Antibody design against an LprI-like lysozyme inhibitor domain

A binder at this site has to accommodate a row of lysines, nearby carboxylates and exposed peptide backbone, while also covering the leucine and tyrosine side chains between them. The site belongs to the lysozyme inhibitor LprI-like N-terminal domain-containing protein from Chromobacteriaceae, and the binder was an antibody Fv. Nothing here was measured: all structures and binding effects are computational predictions.

Target sequence: MMEKIWMAAAAACLSLAAVPAQSAGFNCAYAKLKVEKMICADAELSALDSELAKRFAAIQDETKGIDGDTGKRLDPYGKEQVRWLKEVRNKCEDALCVRDAYKKRLKYFGKLEKDLGL

Starting Fv: VH: EVQLVESGGGLVQPGGSLRLSCAASGFTFSSFAMNWVRQAPGKGLEWVGQIWNKNKSYTTHYAESVKGRFTISRDDSKNSLYLQMNSLKTEDTAVYYCARPVYSDFGHFYWGQGTTVTVSS VL: DIVMTQTPLSLSVTPGQPASISCKSSQSLVDSGGDTELNWVLQKPGQSPQRLIYEVSNRVSGVPDRFSGSGSGTDFTLKISRVEAEDVGVYYCMQMVKLPTFGQGTKLEIK

Predicted structure:
């Protein structure tokens, strides 16, 4: 009885999770900003956000570290990403602005990946 | 703040050897390829060579003018870049710069202040 | 290696007059992302090189609009519409599509 209930619930959850092409790199159930809602409503923007999140994670993982001179922990691209979200992406008022912001950011990541040998 | 500080320059006779060092700070040194660039007196900038990071297996590349005589190495635990120069010639006389090209910052280079190598009899 | 060839190697210019520097590469400078990785740098006397122009024609922030870059593929030009005394130094073209290489430099002097 309980295993059948769990399988049915899991199947329902998997059905909802089976819309990943429309999922961004964040959970769209929690989208609150106008920009986040635009991303979640547009398959291209959702795909761009998912790609950006994946590449950002790899870049951040590579570049977090310790300053050899001061011993301080560094996460420069994590800080840069927060700044870009606030000052560039979240200031967009339409889907074209968001798309162009993401394409520019991904092009920048391509060059940064070249710096990092990724 | 990114800083690169070269040392080890000096006067050496032709055929001699010299080892240059570069101390890096202000960034995760182990994550980036590092370069040596030189400038002979009254001449232009000449790229000398590059060493990659772990992602590209520490691969090195050299200008034809120095191949077989110069060796670039790095010690990521000491945030240091090295240039071993052997069989030195008078045309190797130059200011040697440690440099980090930044493709992601529109072709920017972080440069050190340079260290002077003079090869003369 | 990609060879960068600059002409002329020296310029002597009256203040207020234009200057033009040519840079030719032995290979295309278009990278896999479609960007052309040709930069112009200036080394003022006693200083480290500083960027002027990136990706052929884009001025770095703070660079006066009298500086302009143009070109494509293997042929590139830096122009200064009206040379000023502060523009003296050595100008290099530089590519970063592969291992970085520099032109020979063009020394700009005021006559």
């Amino acid at each position: 009885m309980m295993e059948k209930i769990w399988m049915a619930a899991a199947a329902a959850c998997l059905s909802l999770a089976a819309v990943p092409a429309q999922s961004a790199g964040f959970n769209c159930a929690y989208a609150k900003l106008k920009v986040e809602k635009m991303i979640c409503a547009d398959a291209e923007l959702s795909a761009l956000d998912s790609e950006l999140a994946k590449r950002f994670a790899a870049i951040q993982d590579e570049t977090k570290g310790i300053d050899g001179d001061t011993g301080k922990r560094l996460d420069p691209y994590g800080k840069e990403q927060v700044r870009w979200l606030k000052e560039v992406r979240n200031k967009c008022e339409d889907a074209l602005c968001v798309r162009d912001a993401y394409k520019k950011r991904l092009k920048y990541f391509g060059k940064l990946e070249k710096d990092l040998g990724l | 703040e990114v800083q690169l500080v070269e040392s080890g320059g000096g006067l050496v006779q032709p055929g001699g050897s010299l080892r240059l060092s570069c101390a890096a700070s202000g960034f995760t040194f182990s994550s980036f390829a590092m370069n040596w660039v030189r400038q002979a007196p009254g001449k232009g900038l000449e790229w000398v060579g590059q060493i990659w990071n772990k992602n590209k297996s520490y691969t090195t590349h050299y200008a034809e003018s120095v191949k077989g005589r110069f060796t670039i190495s790095r010690d990521d635990s000491k945030n240091s870049l090295y240039l071993q120069m052997n069989s030195l010639k008078t045309e190797d006389t130059a200011v040697y710069y440690c440099a980090r090209p930044v493709y992601s910052d529109f072709g920017h280079f972080y440069w050190g202040q340079g260290t002077t190598v003079t090869v003369s009899s | 290696d990609i060879v960068m060839t600059q002409t002329p190697l020296s310029l002597s210019v009256t203040p207020g007059q234009p200057a033009s520097i040519s840079c030719k590469s032995s290979q295309s400078l278009v990278d896999s992302g479609g960007d052309t990785e040709l930069n112009w740098v200036l080394q003022k006397p006693g200083q480290s090189p500083q960027r002027l122009i990136y990706e052929v024609s884009n001025r770095v922030s703070g660079v006066p609009d009298r500086f302009s870059g143009s070109g494509s593929g293997t042929d590139f030009t830096l122009k200064i519409s009206r040379v000023e005394a502060e523009d003296v130094g050595v100008y290099y073209c530089m590519q970063m599509v592969k291992l970085p290489t520099f032109g020979q430099g063009t020394k700009l002097e005021i006559k």

HC and LC mark the antibody's heavy and light chains, and residues without either label belong to the target. Numbering is sequential along each chain, not by an antibody scheme. Each mutant was made from the baseline, the best design up to that point.

In the starting model, HC CDR-H1 lay against target Glu62, Thr63 and Asp67, with HC Phe32 resting on Asp115 and Leu116. CDR-H2 met Leu116 and Gly117, while CDR-H3 lay along the helix bearing Asp115. LC Asp31, Asp35, Glu37 and Glu55 formed an acidic patch opposite target Lys107, Lys111 and Lys114.

1. With HC N53F/P101Y, the modelled interface deteriorated. HC Asn53 in CDR-H2 had hydrogen-bonded to the backbone of target Leu116, while HC Pro101 in CDR-H3 only grazed Asp115. A phenylalanine side chain cannot make that bond, and either new ring may have been hard to accommodate. The mutant could not be placed reliably, so its own contacts were unknown.

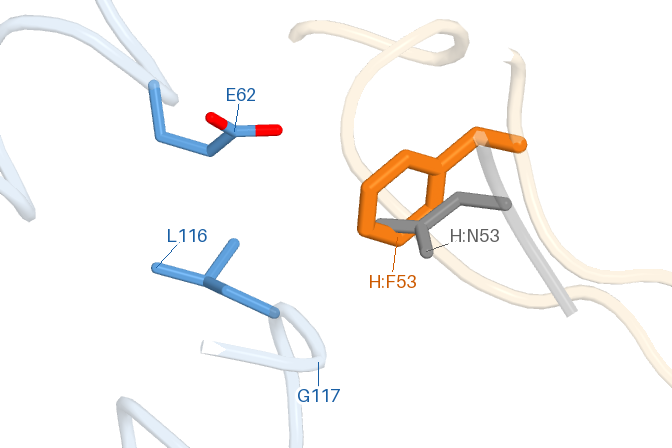
HC N53F near target Glu62, Leu116 and Gly117, with the old side chain gray, the new one orange and target residues blue. Here and below, any dashes link polar atoms that lie close in one sampled model; the discussion ignores those that don't recur across predictions.

2. The pair HC K56Q and LC E37Y made the modelled interface deteriorate sharply. HC Lys56 in CDR-H2 had rested against Gly117, and LC Glu37 in CDR-L1 had formed a salt bridge with Lys111. No dependable binding geometry emerged. Removing a carboxylate from beside that lysine was a plausible cost, though it could not be separated from the HC change.

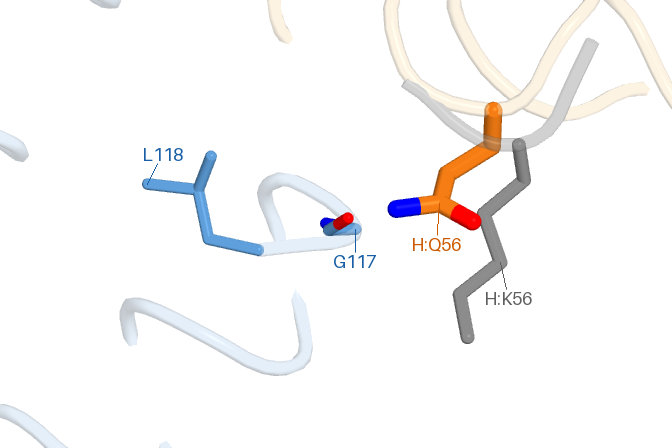
HC K56Q beside target Gly117 and Leu118, with the mutant laid onto the earlier design's pose.

3. HC F32R/N53L/K56N was combined with LC D35Q, and the modelled interface deteriorated badly. The original residues had supplied aromatic packing on Asp115 and Leu116, a hydrogen bond to the Leu116 backbone, contact with Gly117, and salt bridges to Lys107 and Lys111, respectively. With so much chemistry altered and no trustworthy model of the complex, no single substitution could be blamed.

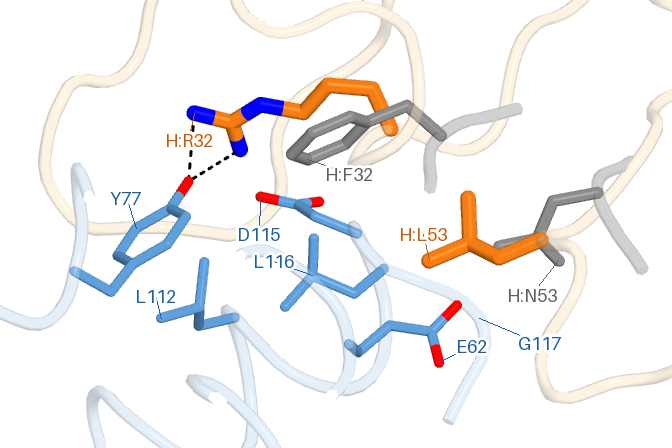
HC F32R/N53L among target Glu62, Tyr77, Leu112, Asp115, Leu116 and Gly117.

4. The modelled interface deteriorated with HC F32I/Y103F. In CDR-H1, HC Ile32 scarcely reached Asp115 and Leu116, which the phenylalanine had covered. In CDR-H3, HC Phe103 kept the tyrosine's packing and its backbone hydrogen bond to Asp115. Losing the ring at HC position 32 was therefore the likelier cause, and new packing elsewhere, including HC Phe106 on target Tyr108, did not compensate.

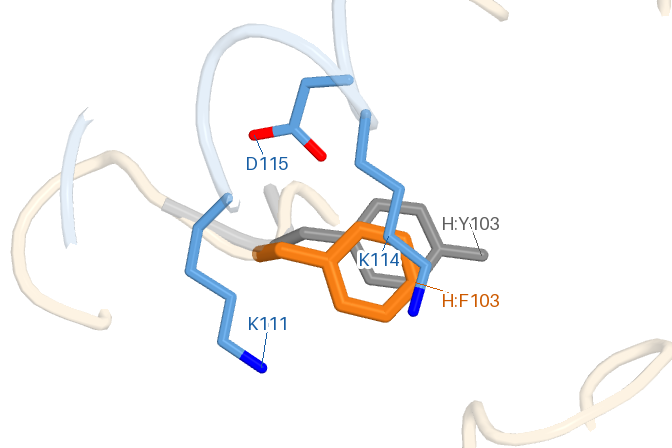
HC Y103F against target Lys111, Lys114 and Asp115.

5. HC N55G/V102Q caused the modelled interface to deteriorate. HC Asn55 in CDR-H2 had linked separate parts of the target, hydrogen-bonding to Glu62 and the Leu116 backbone while touching Gly117. HC Val102 had merely brushed Asp115. The mutant's placement was uncertain, but glycine has no side chain to make that link and may also have loosened the loop.

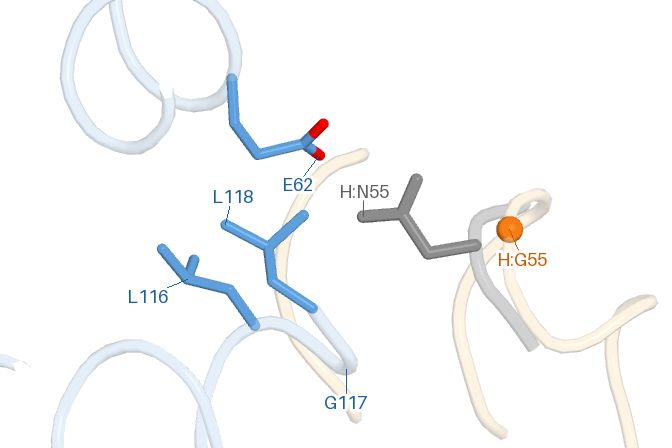
HC N55G near target Glu62, Leu116, Gly117 and Leu118.

6. Under HC S30N/N53V, the modelled interface deteriorated severely. HC Ser30 had made only glancing contact with Glu62, whereas valine removed the amide with which HC Asn53 bonded to the Leu116 backbone. Again no reliable complex resulted. Phenylalanine, leucine and valine at HC position 53 had all accompanied setbacks, suggesting a need for the polar group, although none was tested alone.

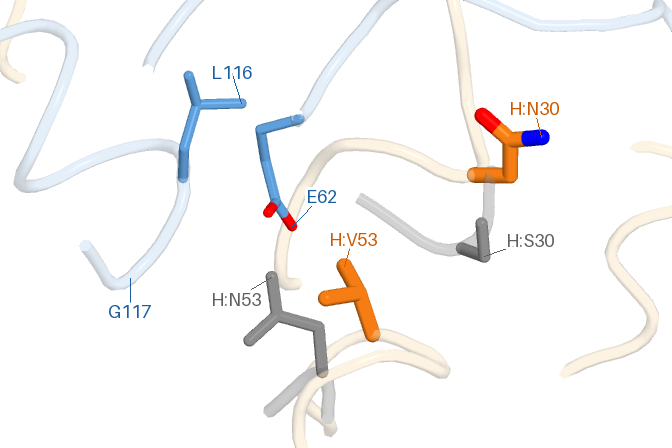
HC S30N/N53V with target Glu62, Leu116 and Gly117.

7. HC T28L with LC G33A improved the modelled interface. In CDR-H1, HC Leu28 traded the threonine's hydrogen bond to the Thr63 backbone for packing against that residue. Framework residue HC Asn79 gained a hydrogen bond to Asp67, while LC Asp31 lost its salt bridge to Lys114. LC position 33 had no lasting target contact before or after, making the leucine the more plausible contributor. Both substitutions entered the baseline.

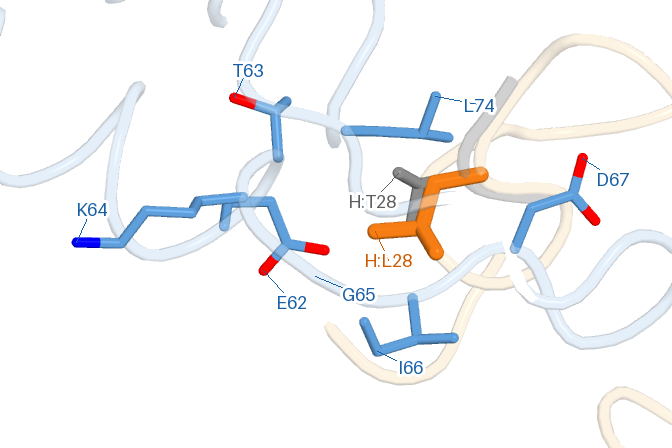
HC T28L beside the target stretch from Glu62 to Asp67, and Leu74.

8. The next mutant carried HC Y103H/H108K/F109D and LC L29V, and its modelled interface improved. HC His103 preserved the packing on Lys114 and Asp115 and the backbone bond, and added a side-chain hydrogen bond to Asp115. The other substituted residues made no steady target contact. Elsewhere, HC Trp52 and HC Val102 settled against Asp115 as HC Phe32 left it, and HC Asp105 bonded to Tyr77. The compact imidazole may have suited the carboxylate, but indirect reshaping of CDR-H3 was also possible. All four substitutions were carried forward.

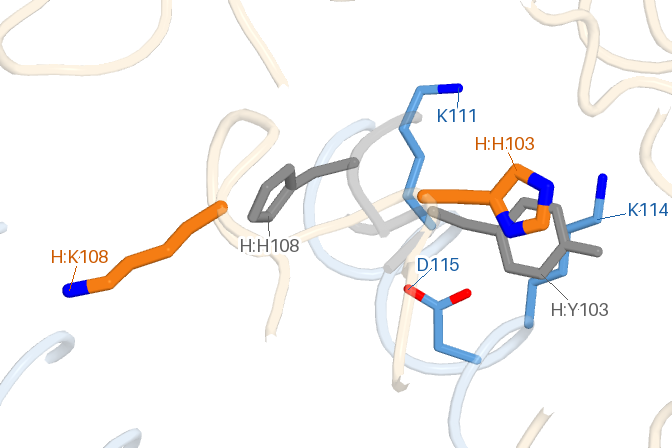
HC Y103H/H108K with target Lys111, Lys114 and Asp115.

9. With HC L28Y/V102T/H103Y and LC V29L, the modelled interface deteriorated greatly. Restoring tyrosine at HC position 103 brought contact with Lys111 but removed the side-chain bond to Asp115, and HC Thr102 and HC Trp52 lost packing on that aspartate. HC Asp105 parted from Tyr77, while HC Tyr28 kept Thr63 but not Gly65. Undoing the CDR-H3 contacts gained in mutant 8 probably contributed.

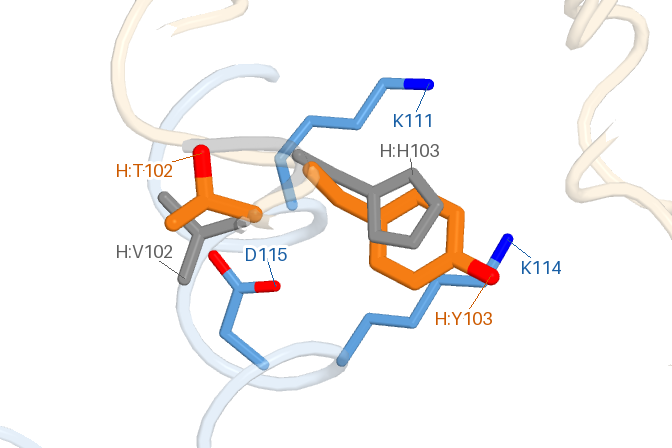
HC V102T/H103Y facing target Lys111, Lys114 and Asp115.

10. The modelled interface improved with HC P101M/F106Y, both in CDR-H3. Neither proline nor methionine at HC position 101 engaged the target steadily, and HC Tyr106 lay against target Tyr108 as the phenylalanine had. The contacts did not explain the gain. This pair joined the baseline.

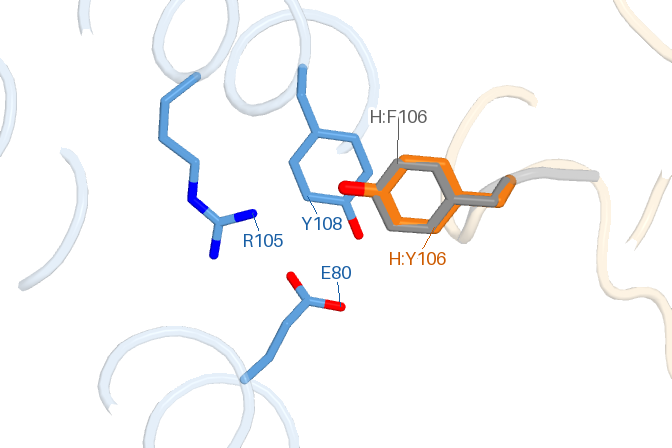
HC F106Y near target Glu80, Arg105 and Tyr108.

11. When HC L28F/Y106E was introduced, the modelled interface deteriorated. HC Phe28 kept the leucine's contacts, by then Thr63, Lys64, Gly65 and Leu74, and added Ile66, but the bond from HC Asn79 to Asp67 disappeared. HC Glu106 gave up the packing on target Tyr108. Either loss could have outweighed the wider reach of the phenylalanine.

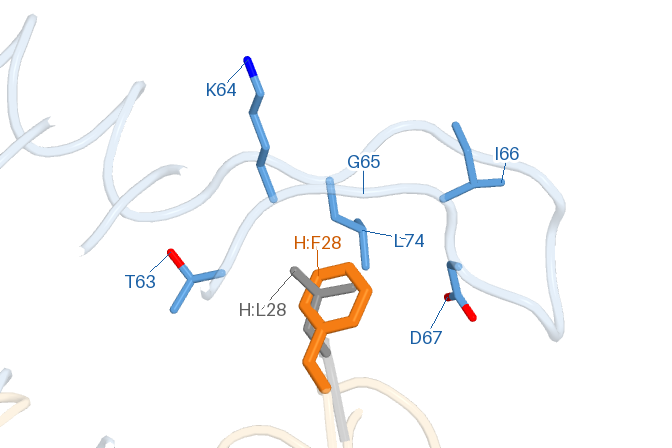
HC L28F along target Thr63 to Asp67, with Leu74.

12. HC Y106R together with LC D35M made the modelled interface deteriorate. HC Arg106 hardly met target Tyr108, where the tyrosine ring had packed. In CDR-L1, LC Met35 still lay against Lys111, but a neutral side chain could not keep the aspartate's salt bridges to Lys107 and Lys111. Ring packing and charge pairing were lost together, and both may have mattered.

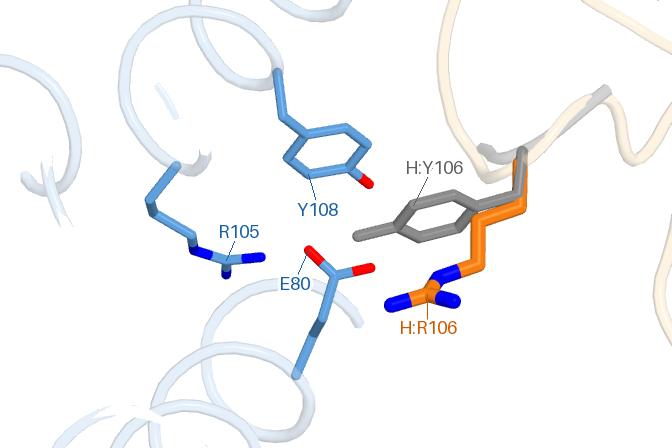
HC Y106R with target Glu80, Arg105 and Tyr108.

13. HC G26A/Y106H left the modelled interface essentially unchanged. HC position 26 in CDR-H1 bonded to Asp67 through its backbone, which alanine could still do. HC His106 retained the packing on target Tyr108, consistent with a preference for a flat aromatic ring that need not be tyrosine. Neither substitution was kept.

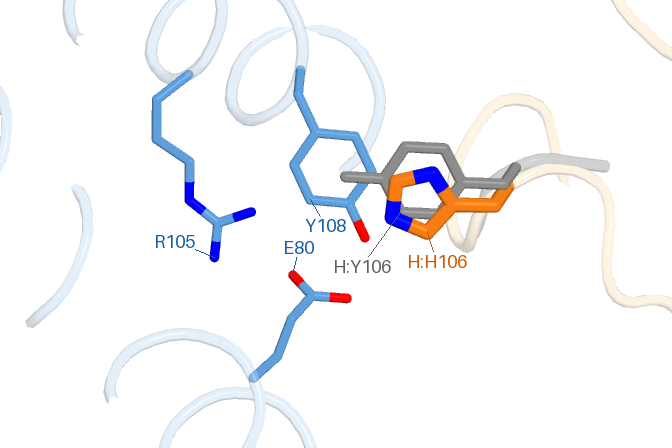
HC Y106H beside target Glu80, Arg105 and Tyr108.

14. The modelled interface held about level with LC D31E/E55D. In CDR-L2, the shorter LC Asp55 still paired with Lys111. LC Asp31, which bridged Lys111 and Lys114 in this baseline, lost steady contact on becoming glutamate. As in mutant 7, salt bridging from that CDR-L1 position appeared dispensable, perhaps because exposed ion pairs compete with water. The baseline stayed as it was.

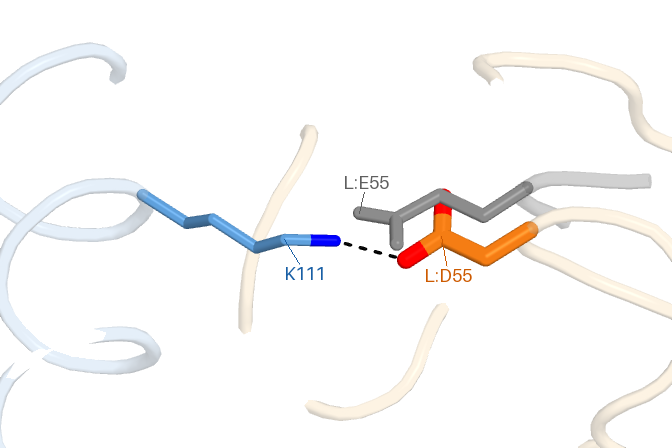
LC E55D opposite target Lys111.

15. With HC F27V/S31T/R100K/Y106N, the modelled interface deteriorated. HC Ser31 in CDR-H1 had hydrogen-bonded to the backbone and side chain of Glu62. Threonine did neither despite its hydroxyl, possibly because its methyl group altered the fit. HC Asn106 only skimmed target Tyr108, and HC Asn79 lost its bond to Asp67. HC positions 27 and 100 had been marginal contacts, although an effect on loop shape could not be excluded.

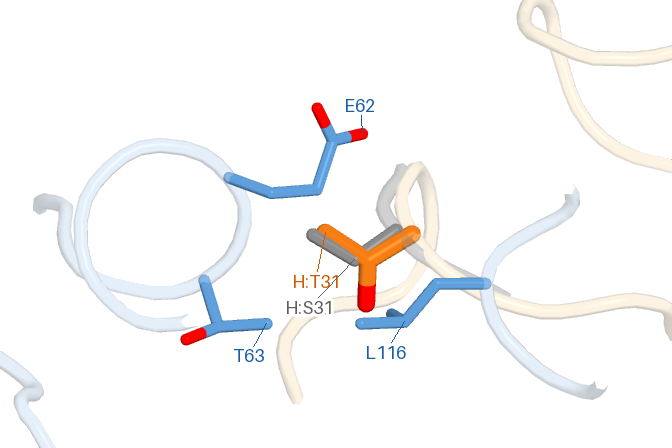
HC S31T near target Glu62, Thr63 and Leu116.

16. HC N55R/H103W made little difference to the modelled interface. HC Arg55 exchanged the asparagine's hydrogen bonds for a salt bridge to Glu62 and extended its packing to Leu118, while HC Ser31 lost its packing and side-chain bond with Glu62. HC Trp103 lacked the histidine's side-chain bond to Asp115 but reached Lys111, and HC Phe32 regained Asp115. Gains and losses seemed to cancel, and the baseline was retained.

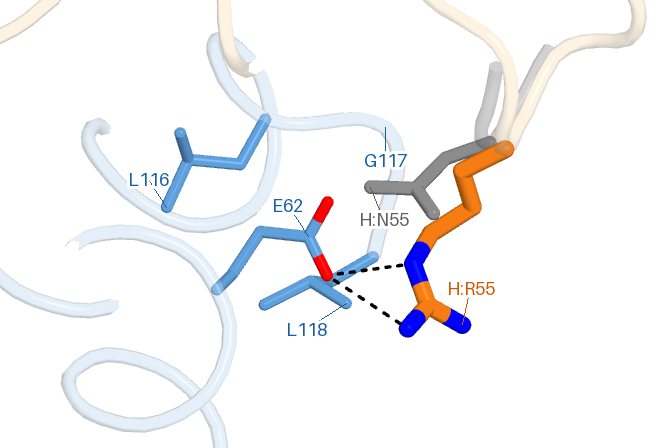
HC N55R among target Glu62, Leu116, Gly117 and Leu118.

17. HC F27V/F32Y/N55Y with LC E37R made the modelled interface deteriorate steeply. LC Arg37 replaced a salt bridge to Lys111 with a positive charge close to Lys111 and Lys114, making repulsion the most evident explanation. HC Tyr55 also lost the Leu116 backbone bond, though it still bonded to Glu62, and HC Val27 remained peripheral. A new hydrogen bond from HC Tyr32 to Tyr77 did not rescue the combination.

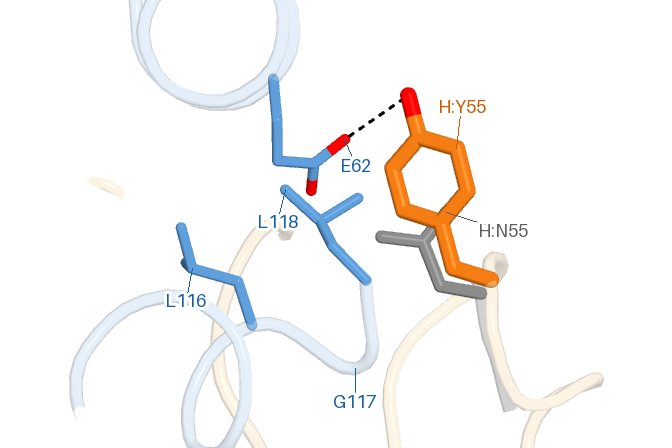
HC N55Y with target Glu62, Leu116, Gly117 and Leu118.

The best design overall was mutant 10, which carried HC T28L/P101M/Y103H/F106Y/H108K/F109D and LC L29V/G33A. Its modelled interface was greatly improved over the start and was predicted with confidence.

Final Fv: VH: EVQLVESGGGLVQPGGSLRLSCAASGFLFSSFAMNWVRQAPGKGLEWVGQIWNKNKSYTTHYAESVKGRFTISRDDSKNSLYLQMNSLKTEDTAVYYCARMVHSDYGKDYWGQGTTVTVSS VL: DIVMTQTPLSLSVTPGQPASISCKSSQSVVDSAGDTELNWVLQKPGQSPQRLIYEVSNRVSGVPDRFSGSGSGTDFTLKISRVEAEDVGVYYCMQMVKLPTFGQGTKLEIK

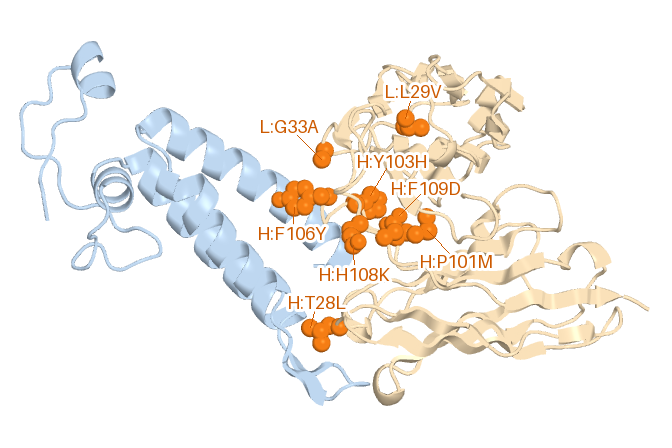
The whole final complex, with the target pale blue, the binder pale orange and side chains that differ from the start as orange spheres.

The predictions favored an acidic LC surface opposite the target's lysines, particularly carboxylates at LC positions 35 and 37 beside Lys111. Mutants that neutralized either, or made LC position 37 positive, fared worse. Either acid served at LC position 55, and the salt bridges of LC Asp31 appeared less important.

Around Glu62 and the Leu116 backbone, they favored small polar side chains: HC Ser31, HC Asn53 and HC Asn55, with arginine tolerated at the last. At Asp115, the preferred arrangement combined packing from HC Val102 with hydrogen bonds from HC His103 and the unvaried HC Ser104, although tryptophan was tolerated at HC position 103. For the remaining packing, they favored leucine at HC position 28 against Thr63 to Gly65 and Leu74, phenylalanine at HC position 32 against Tyr77 and Leu116, and an aromatic ring such as tyrosine or histidine at HC position 106 against target Tyr108.

Because every mutant combined substitutions, these preferences remain inferences. On that footing, the predictions argued against hydrophobic residues at HC position 53, glycine at HC position 55, bulky rings at HC position 28, removal of the rings at HC positions 32 and 106, and positive charge facing target Lys111 and Lys114.